Q: The target is a bacterial peptidyl-prolyl cis-trans isomerase: MYKFLVIILIALSFAACKKEEKAQKQEVTPAKPAQLKEIQIPDNVMTTDSGLQYIVLEEGNGVQPQKGQEVSAHYTGMLMSGKKFDSSYDRNEPIVFHVGVGEMIPGFDEGVFTMKTGEKRRLFIPSNLAYGEGGIPGVIPPNATLVFDVELVAVKQ

The starting nanobody, numbered sequentially along its chain, is: DVQLQESGGGSVQAGGSLTLSCTASGLFVSIYSMGWYRQAPGKERELIATISSRGSPYYKDSVQGRFIITRDNTGDNTKSTVTLQMNRLKPEDTAVYYCNTKRPPFYGDTWGQGTRVTVSS

Predicted starting complex, target first:
């Protein structure tokens, strides 16, 4: 069975209101590729001694974690191209880890270590604080700067 | 996928030593952090030591100075072995010890099956 028409065609009517398809051969135009919006490091970015850069998106008013404390955080990880490679929001569950002890890449670990509960930040993590020259083949290019939007959800007592 | 294999548990008298070993196998396991947790009877599982992908160790205060975590990676980055040398063991070190890795930047923990350590007084 062929798909007869289109589109037309949502709840409107069976009569092809515009997609017509009568005598004319219709050329199917390829869908335009999804466009990524490149991420720019803002002029007001803060830079730590390690070279980690960040901006505060939303101030927190809770506690700052101590080294080795268990925290929960939501995040979205992106390349500078804007392409997402991972997000805790896609799983509806924050990541849980011990902060300041090397369980995560150095830039993410430092970023979260200096946040307060409830804070949201955008981190710009240079490759030497992430995956370096090696990257992760197929996922993270060599020498990539990573962008993480991070929310510190809780610090476990 | 990462596979973890633990070994080295057993029984010792107080003051003794044991060495635990955990081998992670998989692609690019050298970039994973690895750690040891333990769970004593009736207690929550607790982190006792970690070692970063770059070899930097961390120890919980209760084991600092007695336990030594070290890491050895194969040259092709498909295996990483973490060793926990446990010295001057005390009865309160009695627990099931679990190897763990966190897979950055991706989601999830991978846990070993656990190995029992019993320290008798």
């Amino acid at each position: 069975m062929y798909k007869f028409l289109v589109i037309i065609l949502i709840a409107l009517s069976f009569a092809a209101c515009k997609k017509e398809e009568k005598a004319q051969k219709q050329e199917v135009t390829p869908a335009k590729p999804a466009q990524l919006k490149e991420i720019q490091i803002p002029d007001n970015v803060m830079t730590t001694d390690s070279g980690l850069q960040y901006i505060v998106l939303e101030e927190g008013n809770g506690v700052q974690p101590q080294k080795g404390q268990e925290v929960s955080a939501h995040y979205t990880g992106m390349l500078m191209s804007g392409k997402k490679f991972d997000s805790s929001y896609d799983r509806n569950e924050p990541i849980v880890f011990h902060v300041g002890v090397g369980e995560m890449i150095p830039g993410f670990d430092e970023g979260v270590f200096t946040m307060k509960t409830g804070e949201k930040r955008r981190l710009f993590i240079p490759s030497n604080l992430a995956y370096g020259e090696g990257g992760i083949p197929g996922v993270i290019p060599p020498n990539a700067t990573l962008v993480f939007d991070v929310e510190l959800v809780a610090v476990k007592q | 996928d990462v596979q973890l294999q633990e070994s080295g548990g057993g029984s010792v008298q107080a003051g003794g030593s044991l060495t635990l070993s955990c081998t992670a196998s998989g692609l690019f396991v050298s970039i994973y952090s690895m750690g040891w947790y333990r769970q004593a009877p009736g207690k929550e599982r607790e982190l006792i030591a970690t070692i970063s992908s770059r070899g930097s160790p961390y120890y919980k205060d209760s084991v600092q100075g007695r336990f030594i975590i070290t890491r050895d990676n194969t040259g092709d980055n498909t295996k990483s072995t973490v060793t926990l040398q446990m010295n001057r063991l005390k009865p309160e070190d009695t627990a099931v010890y679990y190897c763990n890795t966190k897979r950055p930047p991706f989601y999830g923990d991978t846990w070993g099956q656990g190995t029992r350590v019993t320290v008798s007084s």

A: All structures and binding outcomes here are computed predictions, not measurements.

Q: The binder's T50, in CDR2, hydrogen-bonds to the backbone of target V101 and rests on target E103. Its Y107, in CDR3, lies against target R91. Would a T50D, Y107E variant bind weaker or stronger?

A: Much weaker, by prediction, with no reliable pose. Aspartate may repel E103, though the changes are not tested separately here.

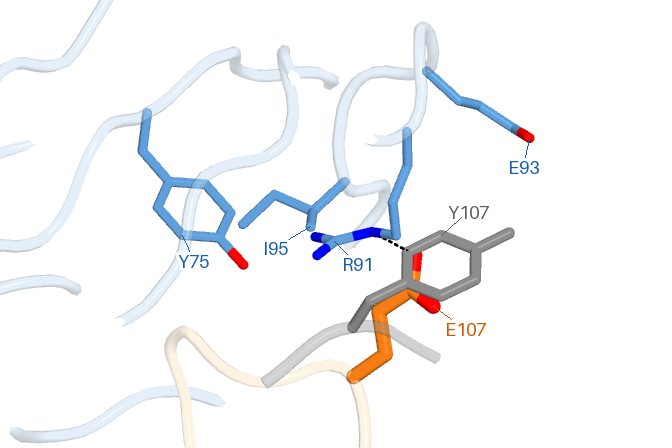
Y107E near target Y75, R91, E93 and I95, with the old side chain gray, the new one orange and target residues blue. Throughout, dashed lines are the polar contacts of just the one model drawn; some don't hold up in repeat predictions, and the text doesn't count them.

Q: Binder S33, in CDR1, contacts target E103 and hydrogen-bonds to its backbone. Binder R54, in CDR2, bonds to the backbone of target N128. Do S33T and R54P together strengthen or weaken the complex?

A: They are predicted to weaken it greatly, leaving its arrangement uncertain. Threonine might crowd E103, and proline cannot supply arginine's hydrogen bond.

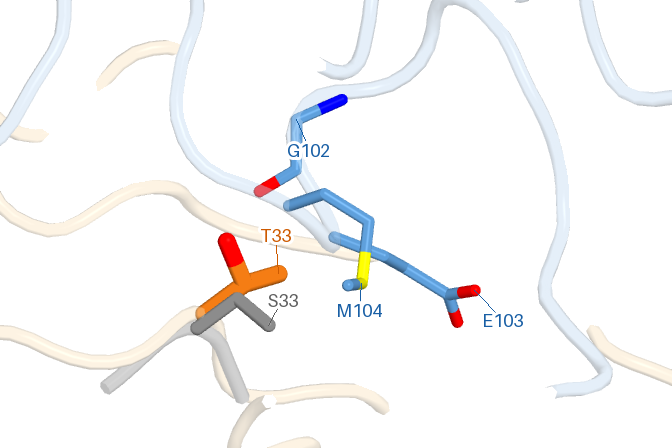
S33T overlaid on the baseline pose, beside target G102, E103 and M104.

Q: Binder Y58, in CDR2, leans on target K67 and V101. Does Y58P undermine what the baseline does well?

A: Yes, severely in the prediction, which settles on no clear pose. Proline probably removes the cover over V101 and may distort the binder's backbone.

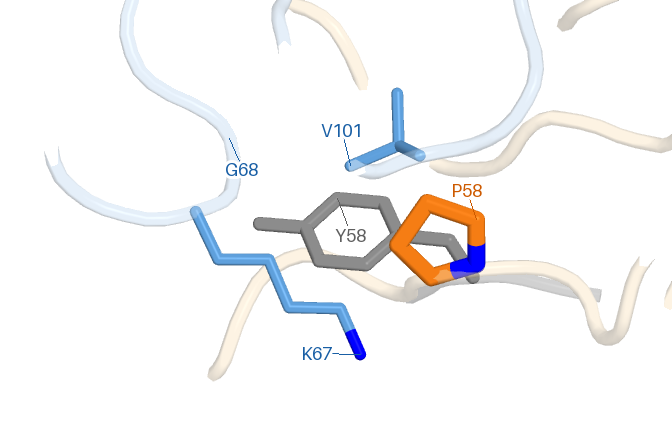
Y58P overlaid on the baseline pose, near target K67, G68 and V101.

Q: Binder I31, in CDR1, sits against target Y131 and I136. How does I31V alter the interaction?

A: The modelled interaction is essentially unaltered. Valine only grazes those residues and target G135, while binder P105 gains contact with target D86. The missing carbon seems dispensable.

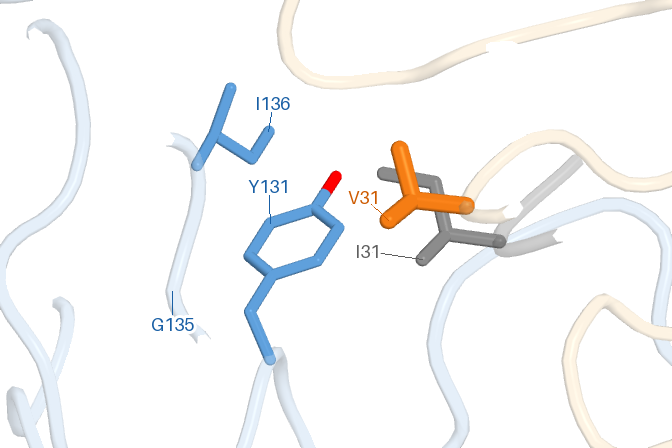
I31V beside target Y131, G135 and I136.

Q: In CDR3, binder F106 brushes target Y75, D86 and I95, while Y107 meets target R91. What do F106Q and Y107T do to binding?

A: They sharply weaken predicted binding, and no dependable pose emerges. The light contacts of F106 do little to explain so large a loss.

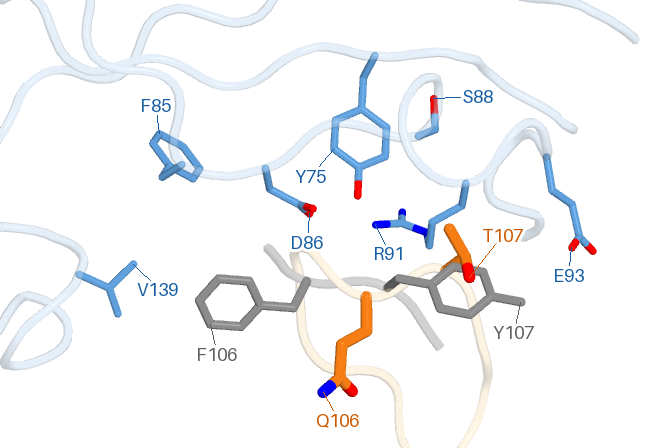
F106Q and Y107T overlaid on the baseline pose, near target Y75, F85, D86 and R91.

Q: Would S33H with Y107R, replacing the binder's contacts to target E103 and R91, bind weaker or stronger?

A: Weaker, the prediction says, and in a different pose. H33 now touches target V139, while R107 lies on target M104 and P106 and makes a backbone-to-backbone bond with E103. Histidine may not fit where serine did, or arginine may be repelled by R91.

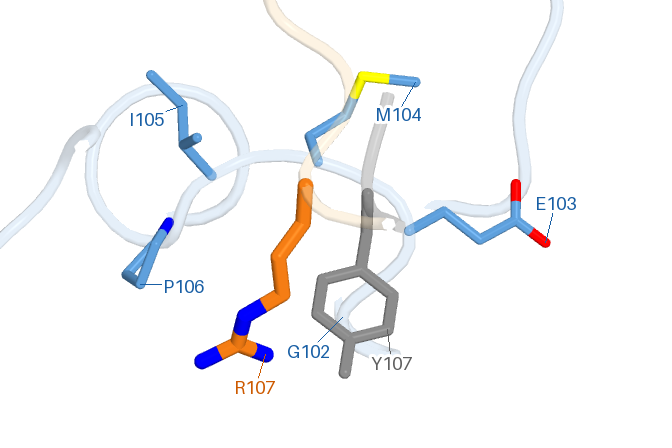
Y107R near target E103, M104 and P106, with the old binder overlaid on the new pose.

Q: Does Y107T alone, removing the ring that rests on target R91, strengthen or weaken the complex?

A: Neither, as modelled. Threonine just skims target D86, and binder R54 picks up target P106. This suggests the earlier F106Q, Y107T loss came from glutamine or from the combination.

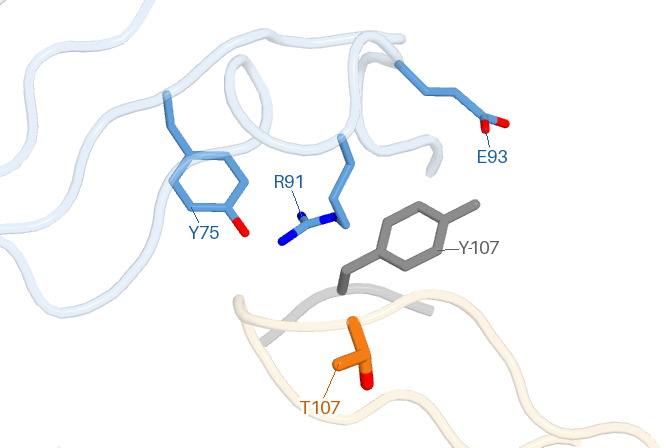
Y107T near target Y75, R91 and E93.

Q: Does Y107D, putting an acid in place of that same ring by target R91, undermine the baseline?

A: No, it is predicted to keep pace. Aspartate finds no lasting partner, while binder P104 gains target I105. Tolerance of an acid here casts suspicion on T50D in the first variant, although glutamate itself is untested alone.

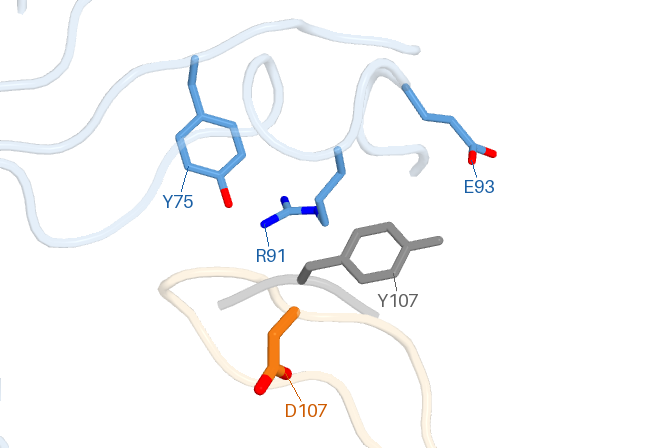
Y107D near target Y75, R91 and E93.

Q: Binder K102, in CDR3, bonds to the backbone of target V96 and lies along target F97 and E103. F106 lightly touches target Y75, D86 and I95. How do K102Y and F106N alter the interaction?

A: The predicted interaction is greatly diminished, with no trustworthy pose. Losing a positive charge beside E103 is a plausible cause, but asparagine could also contribute.

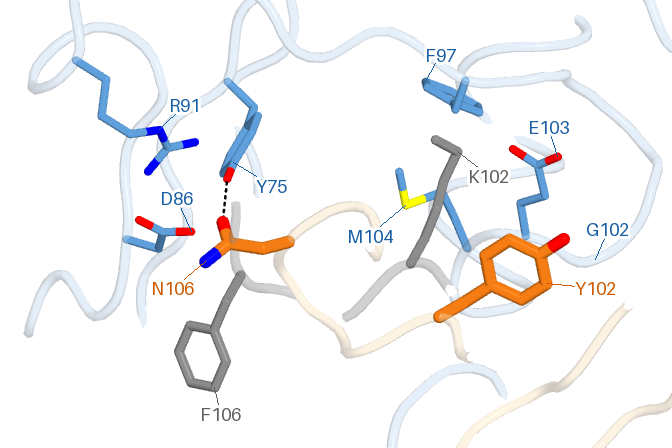
K102Y and F106N near target Y75, D86, F97 and E103.

Q: What do S33R and R54K do to binding, given that these binder positions bond to the backbones of target E103 and N128?

A: Predicted binding falls steeply, and the placement becomes unreliable. Arginine may be too bulky at 33, and lysine may miss N128. Every larger residue tried at 33 fares poorly, but always alongside another change.

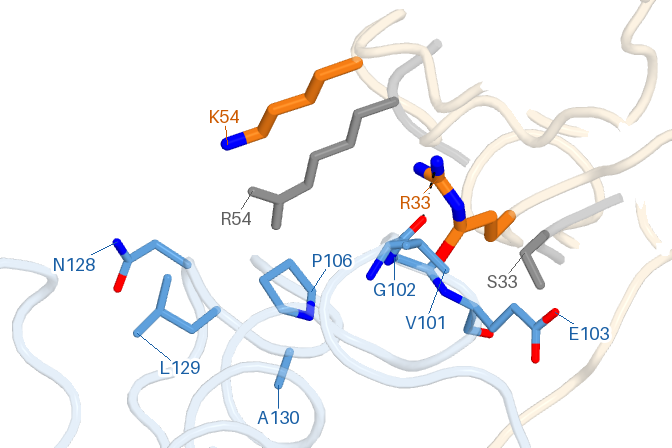
S33R and R54K near target G102, E103, N128 and A130.

Q: Binder P104, in CDR3, nestles against target Y131. Would the P104H variant bind weaker or stronger?

A: Far weaker, according to the prediction, which offers no convincing pose. The surroundings are largely hydrophobic and may leave histidine's polar nitrogens without partners.

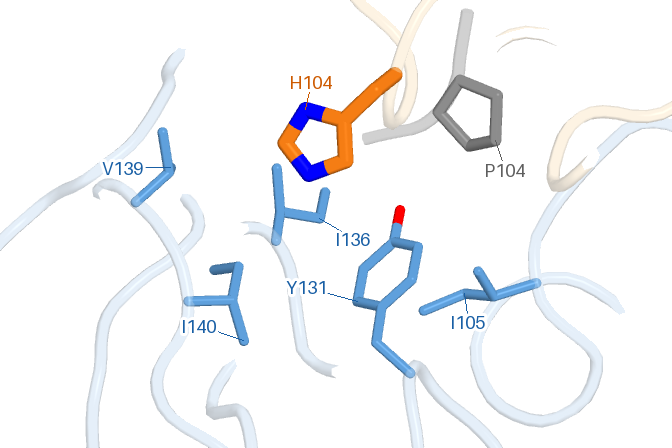
P104H overlaid on the baseline pose, near target I105, Y131, I136 and V139.

Q: Binder T50 touches target E103 and bonds to the backbone of target V101. Does T50L strengthen or weaken the complex?

A: It strengthens the predicted complex and becomes the baseline. Leucine gives up the hydrogen bond but spreads across target V101, G102 and E103, and binder K102 gains a salt bridge to E103. Nonpolar packing seems worth more here than the hydroxyl.

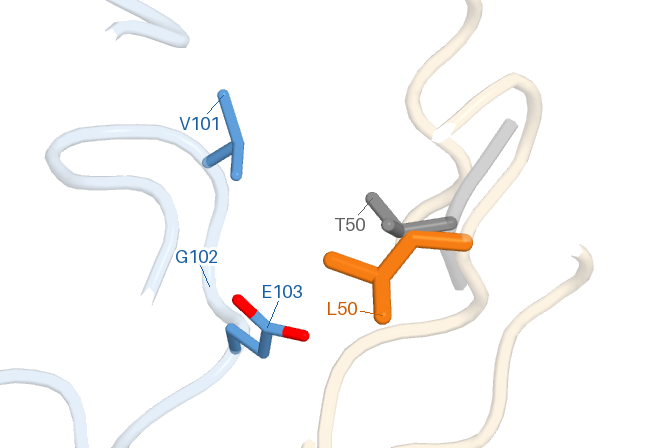
T50L beside target V101, G102 and E103.

Q: In this baseline, binder P104 contacts target Y131 and binder Y107 now rests on target M104. Do P104F and Y107M undermine it?

A: No, they are predicted to build on it, and both are carried forward. F104 reaches target Y75, I95, M104, I105, F108 and F148, and its backbone bonds to Y131. M107 lies on target R91 and I95. Binder I31 gains contact with Y131 and binder P105 with target D86, though the K102 salt bridge is lost.

Filling a hydrophobic pocket with a nonpolar ring is the likely benefit, which would also explain the contrast with histidine. Methionine's share cannot be separated out.

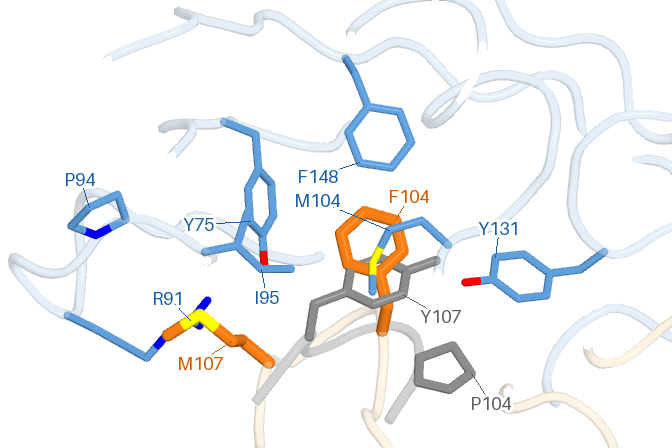
P104F and Y107M among target Y75, R91, I95, M104, Y131 and F148.

Q: Binder F106 now touches target D86 and V139, with a backbone bond to D86, and M107 covers target R91 and I95. How do F106G and M107G alter the interaction?

A: The modelled interaction is enhanced, making this the baseline. The G106 backbone bonds to both D86 and R91, while G107 makes only glancing contacts. Binder K102 gains contact with I95 and recovers its salt bridge to target E103. The paired glycines may let the loop settle closer to the target.

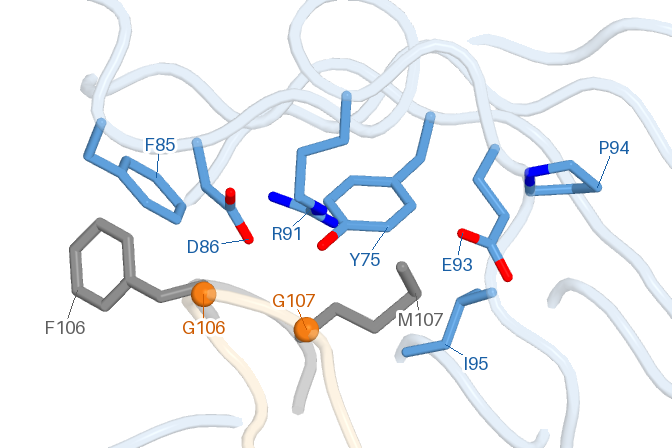
F106G and M107G near target Y75, D86, R91 and I95.

Q: Binder Y58 rests on target V101, and the backbone of binder G106 bonds to target D86 and R91. What do Y58W and G106Y do to binding?

A: They weaken predicted binding, so the baseline stays. Tryptophan still meets just V101. Y106 keeps the D86 bond and touches target V139 but loses the R91 bond, and binder K102 loses contact with target I95. A ring at 106 may undo the loop's close fit, although tryptophan could share the blame.

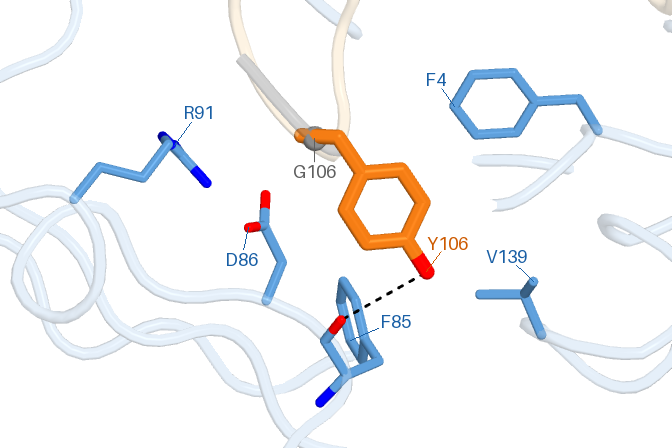
G106Y near target F85, D86, R91 and V139.

Q: Which design is best overall?

A: The one carrying T50L, P104F, F106G and Y107G, which has a confidently modelled interface and is predicted to bind far better than the start: DVQLQESGGGSVQAGGSLTLSCTASGLFVSIYSMGWYRQAPGKERELIALISSRGSPYYKDSVQGRFIITRDNTGDNTKSTVTLQMNRLKPEDTAVYYCNTKRFPGGGDTWGQGTRVTVSS

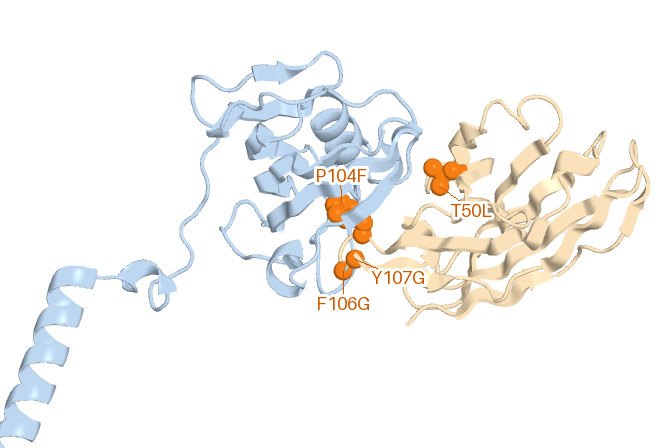
The final complex, with the target pale blue, the binder pale orange and the side chains that differ from the start as orange spheres.

Q: What does this target want from a binder?

A: The predictions favor a nonpolar ring at binder position 104, filling the pocket lined by target Y75, I95, M104, I105, F108 and F148. They favor glycines at 106 and 107, where backbone bonds from 106 to target D86 and R91 seem to matter more than side-chain bulk.

Around target V101 and E103, they favor leucine at 50 and retain a small serine at 33, tyrosine at 58 and a salt-bridging lysine at 102. Binder R54 bonds to the backbones of target N128 and A130. Further support comes from binder F28, I31 and P105 around target I136, binder Y37 and L47 on target H98, and binder E44 paired with target K156. Of those, only I31 is varied, and valine serves about equally well.

The clearest things to avoid are proline at 58 and histidine at 104. An acid at 50, larger residues at 33, replacements for R54 or K102, and amides or tyrosine at 106 also look unfavorable, but that evidence comes only from paired changes.